The starting design is a 94-residue minibinder against the LexA repressor from Clostridia. It rests its second and third helices on a patch of target strands and loops.

Target sequence: MAAYRFTKSNLKETLEIIYAFIVSYVKREGYPPSVREICQGVGIKSTSTVHAHLRRLQDEGKIEYIPGKRRAIMIKDIARESETTLPKEIPLVGTVTAGVPILAEENIDHYLPFPAEYFNSAEYFMLKVRGDSMINAHIMDGDYVIVRRDNMANMNQIIVAMIGNEATVKRLTYRKGHALLQPENPAYEPIPFEDDDCRILGVVDGIFRPKVN

Starting binder: SEEDDRLAAELLEIFKGEVAENLDGLVAAKAAGDDAAIDQFAWDRAQDLAREHIPNPGKNPDRLLRMTKRLFRLFYELASRVAEAELERRRARQ

Predicted complex (target, then binder):
């Protein structure tokens, strides 16, 4: 677990891991971790490396840190306020047009706030579902799908794809080296995902259903 | 394009080595009739290799997707054929 993780991490990723460990530790214990506890928690062998990273986090305004004083790490109130209390504002896209970026202002109807803890740092948007092609995946007409923006997707993920001028919500599947868009409703046929004018807009990570009966 | 033809051929050579490294798993999938596992392997590697070797893949999403789909077809065909041939060789030795 520990040794190979840091041979693959970049500096930004390492700083994020250390900061997240500090925040989690303070929430759990009620006091900040020592430098050695950070070393153990994130898999860094050298305390001097952790000291360098703590200085970088301080330079970024995320912590205050007093070298040489035990447990002298303070999380900045502004960073805590930004990450823990403010909602994530997710745009609802009303119009999807080929050749126009999905998050262009003219496509956004408005924003909806959500608790930030359900989302990572990725870029998200919502689309309103029309039709019943995904009912066996429990995605109903009138639902909002919460989409993590990405230009690639993995097998069996539910995605938003652009085919010609229309966005559609389908499961990405494969049959013997051929990509398909699979409806989750037997009334509909799979759609070949092979034309050059196809595009992946993102992966569906959630559903918001504002009304139930 | 000529550049994409050259790239696809280069990445296929890399993938041949990956088939050899993953041969036991691919043979097991073929023996179970699990073509979906072979599809998943081929798709995952096609995506990774295309993303790693196309310049500025975030700025070239159409080229990235086209190359990924092209590699996926080639990779699936190779992995499936090699796994089937190796399965037959193993059954003949038993």

None of these binders has been made or assayed, so every structure and outcome is computed rather than measured.

From helix 2, the binder's Asp35 and Asp39 meet the target's Lys176, Trp43 lies against Leu172, and Gln47 and Arg51 cover Met152. From helix 3, Asp62 forms a salt bridge with the target's Arg199, Lys69 hydrogen-bonds to the backbone of Phe193, Glu194 and Asp195, and Phe72, Arg73 and Tyr76 line the turn around Gly177. Each mutant carries one substitution in the binder and is compared with the incumbent, the best design so far.

## Asp39Ser

What happens when Asp39Ser shortens a side chain on helix 2? The mutant ranks lower. Aspartate touches the target's Tyr174 and Lys176 and hydrogen-bonds to the backbone of Lys176 and Gly177, whereas serine keeps only Tyr174, probably for lack of reach. The binder's Asp35 also loses its salt bridge.

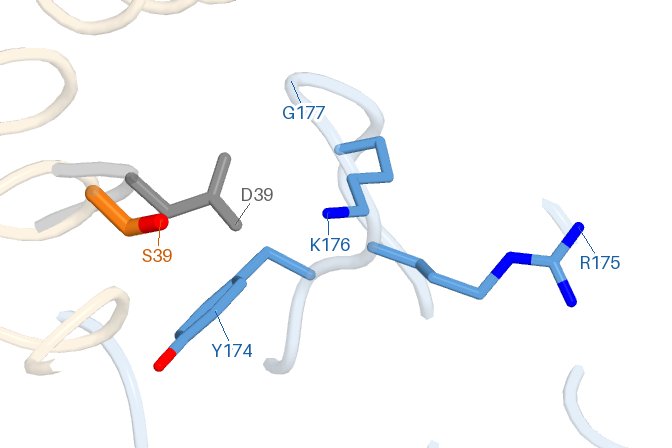
Asp39Ser beside the target's Tyr174, Lys176 and Gly177, with the old side chain gray, the new one orange and target residues blue. Each close-up shows one of several predicted models, with close polar atoms joined by dashes; only those that persist from model to model count as bonds in the text.

## Leu64Lys

How does Leu64Lys, which adds a charge to helix 3, fare? Predicted binding is about the same. Both residues lie against the target's Met152, suggesting that the hydrocarbon stem of lysine can stand in for leucine. The incumbent stays.

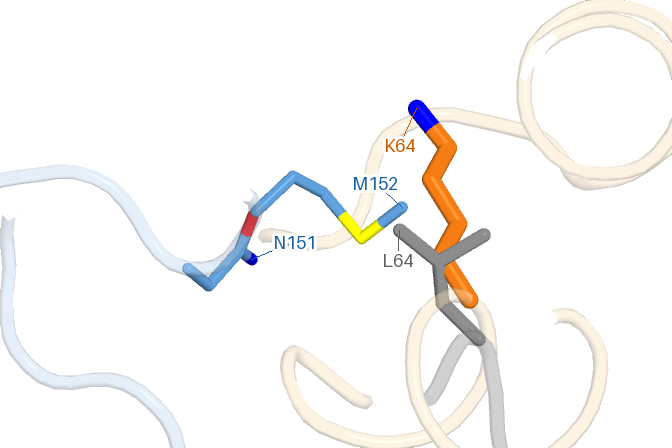
Leu64Lys with the target's Asn151 and Met152.

## Lys69Asp

What follows from reversing a charge with Lys69Asp? The mutant ranks far lower, and it cannot be placed reliably on the target. Lysine bonds to the backbone of a loop carrying the target's Glu194, Asp195 and Asp196. A carboxylate would plausibly be repelled by that acidic stretch.

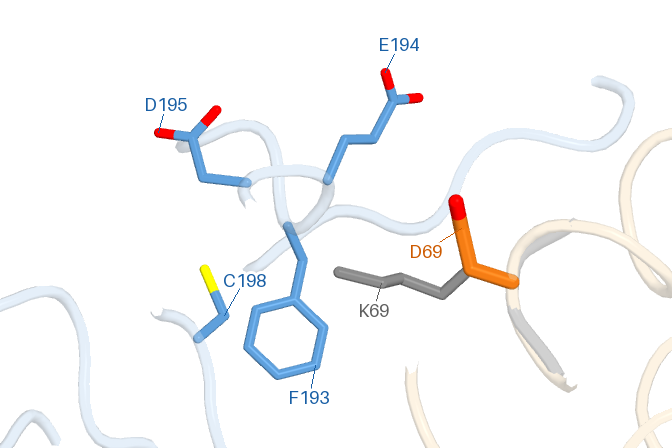
Lys69Asp laid onto the earlier design's pose, near the target's Phe193, Glu194, Asp195 and Cys198.

## Tyr76Asp

What does Tyr76Asp do by trading a ring for a small acid? It is predicted to impair binding severely, leaving no trustworthy bound arrangement. Tyrosine covers the target's Lys176 and Gly177. Aspartate might seem a natural partner for lysine, but it probably cannot replace the ring's broad surface.

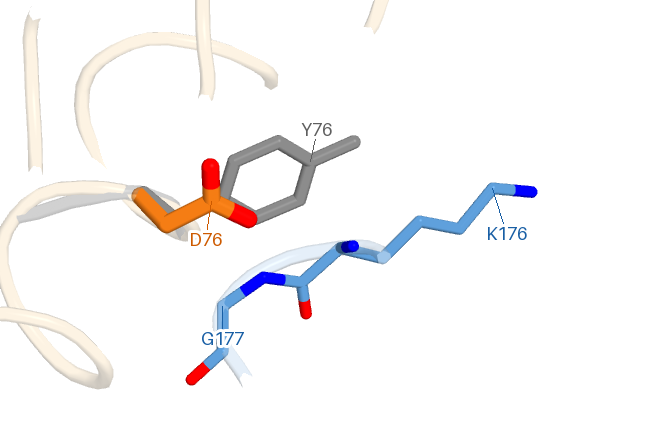
Tyr76Asp laid onto the earlier design's pose, beside the target's Lys176 and Gly177.

## Asp39Asn

And if Asp39Asn removes a charge while keeping the shape? The modelled interface improves, and this mutant becomes the incumbent. Asparagine retains the target's Tyr174 and a hydrogen bond to the Gly177 backbone, but lets go of Lys176. Elsewhere, the binder's Gln47 loses its bond to the target's Asn154. Since contacts are lost, the gain may lie in chemistry: a neutral amide is easier to bury than a carboxylate and can donate hydrogen bonds as well as accept them.

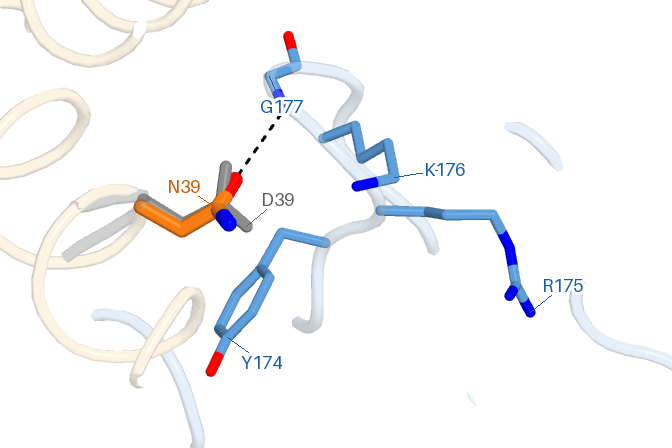
Asp39Asn near the target's Tyr174, Lys176 and Gly177, with the old binder laid onto the new pose.

## Glu21Ser

Does Glu21Ser, on helix 1, make a difference? The ranking hardly moves. Glutamate has no lasting contact with the target, and serine only grazes the target's Thr7, so the position seems peripheral. The substitution is not kept.

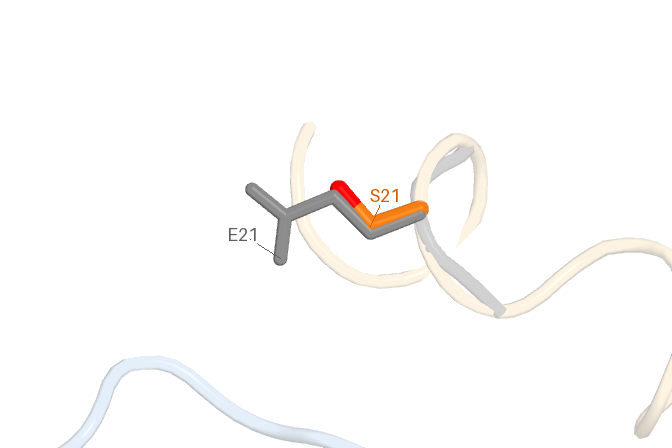
Glu21Ser, with the old binder laid onto the new pose and no target residue close enough to draw.

## Asp44Pro

What comes of placing proline in helix 2 with Asp44Pro? Predicted binding is weaker. Aspartate merely brushes the target's Asn154, and proline makes no sustained contact. The likelier cost is to the helix itself: proline lacks a backbone NH and could disturb the neighbouring Trp43 and Gln47.

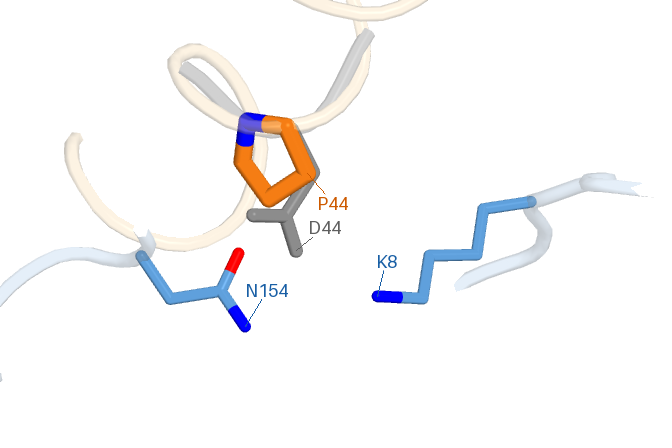
Asp44Pro with the target's Lys8 and Asn154.

## Arg51Lys

How does the exchange of basic residues in Arg51Lys turn out? The mutant ranks about level with the incumbent, which remains. Either side chain rests on the target's Met152, so the guanidinium group appears dispensable. A new contact between the binder's Pro61 and the target's Asn151 brings no clear benefit.

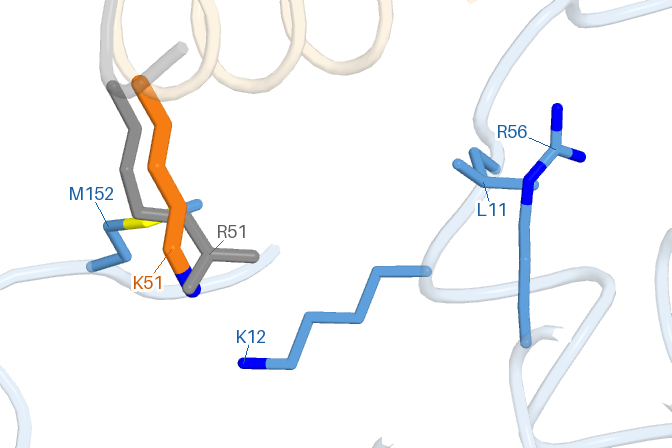
Arg51Lys with the target's Leu11, Lys12, Arg56 and Met152.

## Ile54Tyr

What is the effect of Ile54Tyr, in the loop after helix 2? The mutant ranks lower. Neither residue holds a contact with the target, so the interface offers no explanation. The larger ring may unsettle the binder's own loop.

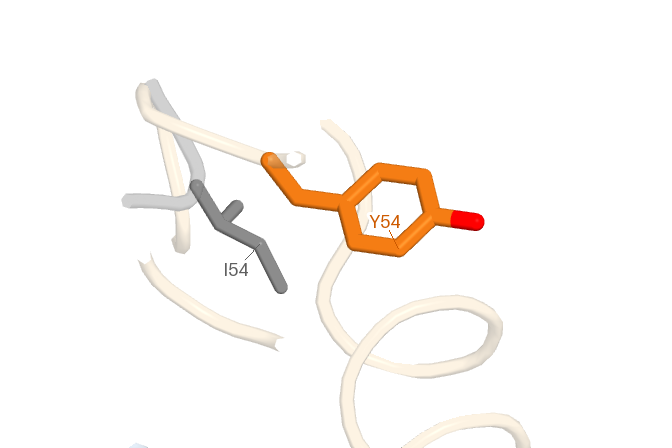
Ile54Tyr, with no target residue near enough to be drawn.

## Gln47Lys

Where does Gln47Lys, a longer and charged side chain on helix 2, lead? Predicted binding is stronger, and the substitution joins Asn39 in the incumbent. Both residues lie along the target's Met152, but lysine hydrogen-bonds to Asn154 where glutamine bonded to the Ala153 backbone. The binder's Trp43 and Leu65 now reach Met152 as Arg51 leaves it, and Pro61 meets the target's Asn151. The gain may reflect this regrouping around the methionine as well as the new bond.

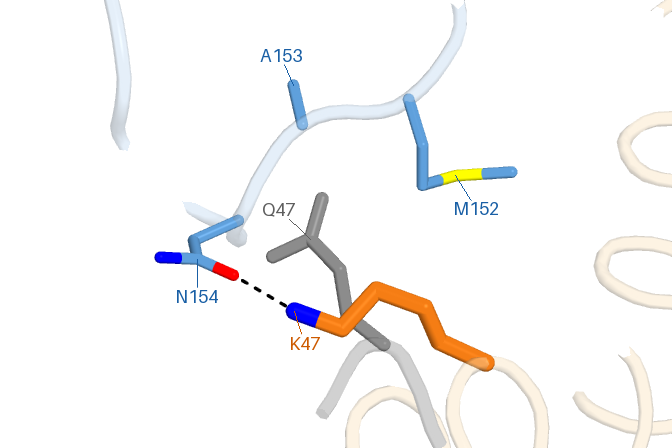
Gln47Lys beside the target's Met152, Ala153 and Asn154.

## Tyr76Phe

What if Tyr76Phe removes just a hydroxyl? The modelled interface deteriorates. The ring still covers the target's Lys176 and Gly177, but the binder's Ala36 loses touch with the target's Tyr174. No hydrogen bond from the hydroxyl to the target is evident, so its role is uncertain; it may help seat this end of the binder.

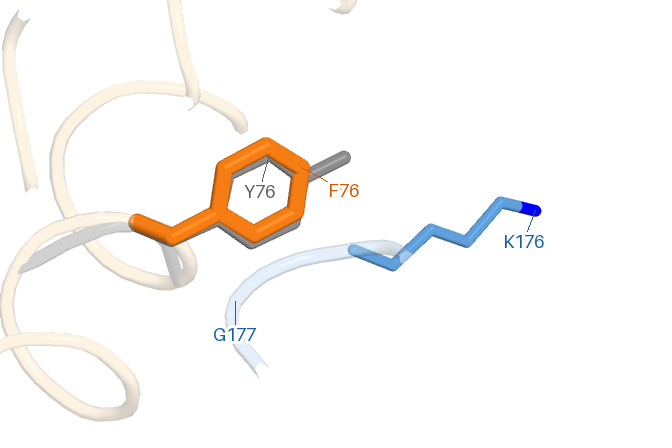
Tyr76Phe at the target's Lys176 and Gly177, with the old binder laid onto the new pose.

## Lys69Asn

How does a short, neutral amide do in Lys69Asn? Predicted binding is essentially unchanged, and the incumbent stands. Asparagine keeps the backbone bond to the target's Phe193 and the contact with Glu194, but drops the bond to Asp195. The binder's Pro57 gains a backbone bond to the target's Asn151. Positive charge seems unnecessary at position 69, even though a negative one fared badly.

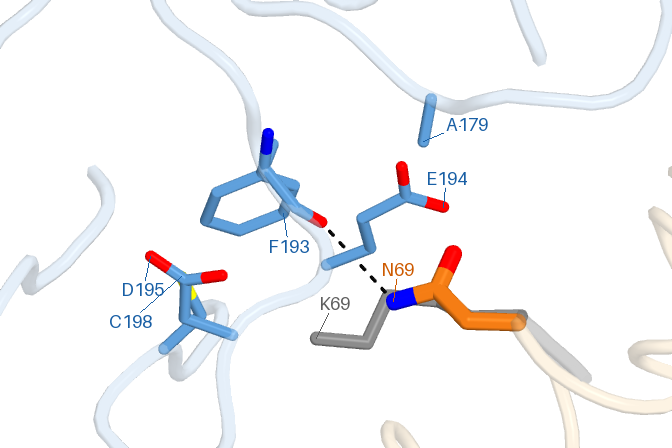
Lys69Asn near the target's Ala179, Phe193, Glu194, Asp195 and Cys198.

## Leu64His

What changes with the imidazole ring of Leu64His? The mutant ranks much like the incumbent and does not replace it. Histidine touches the target's Met152 just as leucine and lysine do. This contact appears to accept quite different side chains.

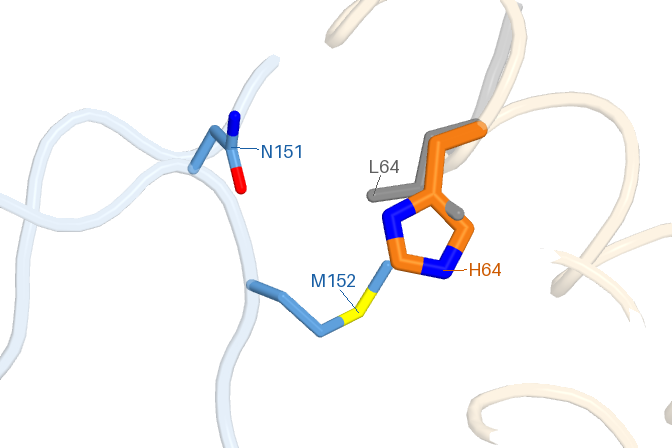
Leu64His with the target's Asn151 and Met152.

## Ala36Val

How does Ala36Val, a little more bulk early in helix 2, play out? The modelled interface deteriorates sharply. Valine contacts the target's Tyr174 just as alanine does, so the contacts alone do not explain the drop. Its branched side chain may crowd the ring, and valine also suits a helix less well.

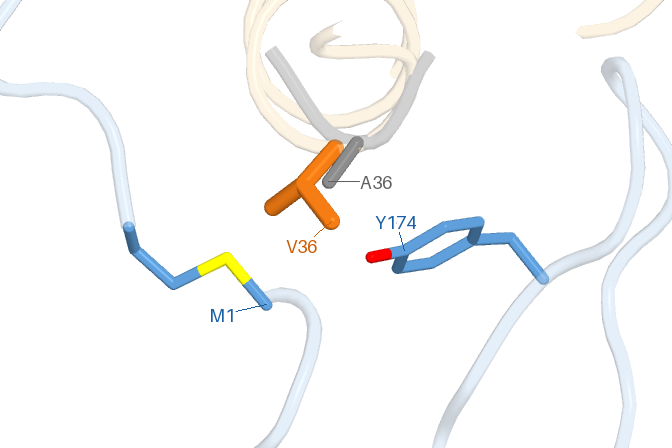
Ala36Val with the target's Met1 and Tyr174.

## Asn39Glu

What does a longer acid bring in Asn39Glu? Predicted binding is much weaker. Glutamate keeps the target's Tyr174 and Gly177 and adds contact and a backbone bond with Lys176, much like the original aspartate. However, a backbone-to-backbone bond between the binder's Arg73 and the target's Gly177 disappears. Extra length and charge may displace the turn, so more contacts need not mean a better fit.

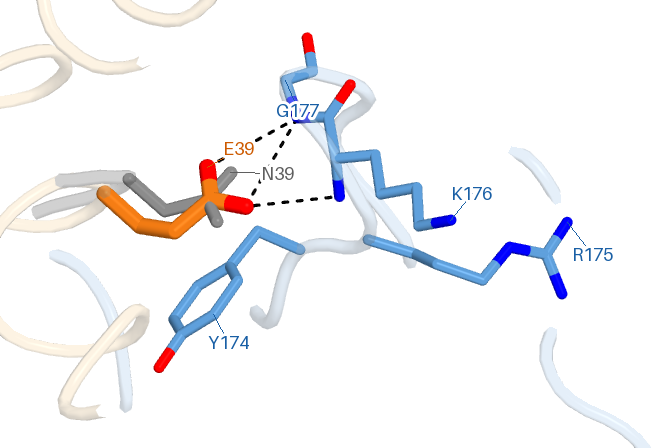
Asn39Glu beside the target's Tyr174, Lys176 and Gly177.

## Asn39Leu

And what of Asn39Leu, similar in size but nonpolar? The mutant ranks far lower, with no dependable placement on the target. Leucine's side chain cannot supply asparagine's hydrogen bond to the target's Gly177 backbone. Taken with serine, aspartate and glutamate, this suggests a site that favors a neutral polar group of just the length of asparagine.

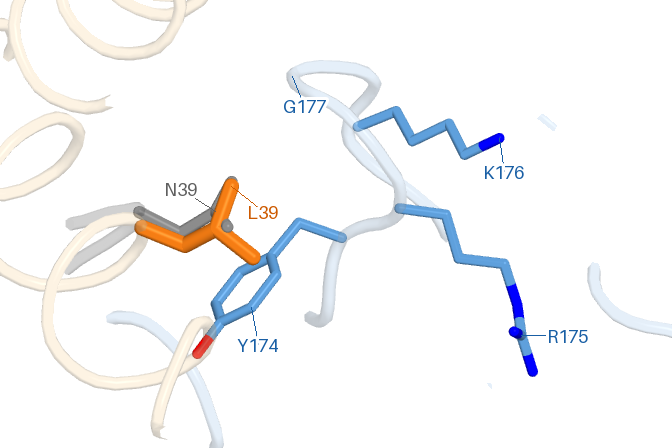
Asn39Leu near the target's Tyr174, Lys176 and Gly177.

## Ala36Lys

How is the long, flexible side chain of Ala36Lys received? It is predicted to impair binding. Contact with the target's Tyr174 persists, but the binder's Arg73 again loses its backbone bond to Gly177. Both larger residues tried here rank below alanine, which suggests tight space; lysine may suffer less than valine because it can bend away.

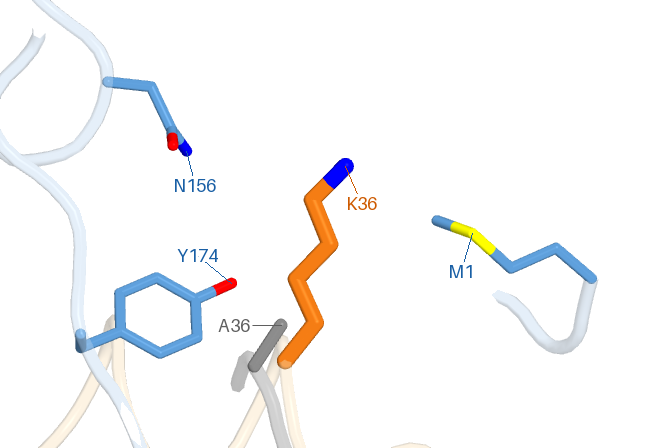
Ala36Lys with the target's Met1, Asn156 and Tyr174.

## Lys69Leu

What results when Lys69Leu puts a hydrophobic residue by the acidic loop? It is predicted to improve binding, and the mutant becomes the incumbent. Leucine gives up lysine's backbone bonds and only skims the target's Ala179, Phe193 and Glu194, while the binder's Arg66 gains a bond to the Asp196 backbone. Such light contact explains little. Perhaps leucine avoids the cost of partly burying a polar group and lets Arg66 engage the loop.

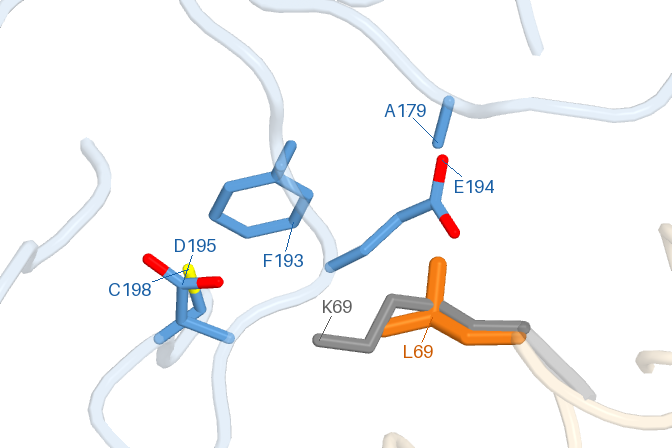
Lys69Leu near the target's Ala179, Phe193, Glu194, Asp195 and Cys198.

## The resulting design

The best design overall carries Asp39Asn/Gln47Lys/Lys69Leu. It ranks far higher than the start, and its interface is predicted with confidence.

Final binder: SEEDDRLAAELLEIFKGEVAENLDGLVAAKAAGDDAAINQFAWDRAKDLAREHIPNPGKNPDRLLRMTLRLFRLFYELASRVAEAELERRRARQ

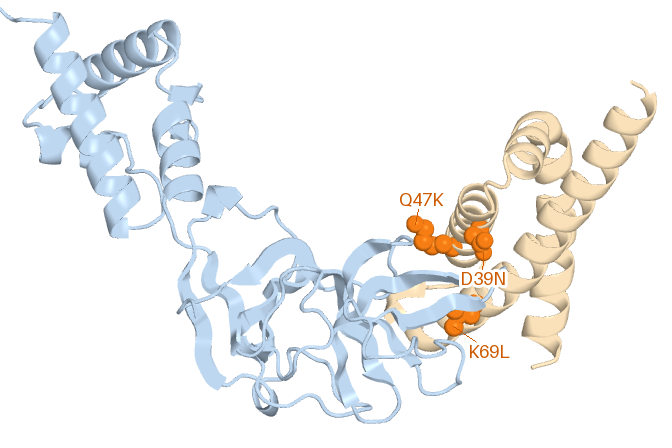
The whole final complex, with the target pale blue, the binder pale orange and the side chains that differ from the start as orange spheres.

At the target's turn from Tyr174 to His178, the predictions favor a close fit: small Ala36 against Tyr174, neutral Asn39 bonded to the Gly177 backbone, and Tyr76, hydroxyl included, over Lys176 and Gly177. The binder's Phe72 and Arg73 complete this patch, though neither was varied.

Around the target's Met152, they favor a cover of hydrocarbon from the binder's Trp43, Lys47, Leu64, Leu65 and Thr68, with Lys47 also bonding to Asn154. Position 64 accepts lysine or histidine, and nearby position 51 accepts either basic residue tried.

At the target's acidic loop, they favor leucine at binder position 69, with Arg66 bonding to the backbone of Asp195, Asp196 and Cys198, and Asp62 pairing with Arg199 alongside.

They disfavor extra bulk at binder position 36; serine, leucine or an acid in place of Asn39; aspartate at 69 or 76; proline at 44 within helix 2; and tyrosine at loop position 54.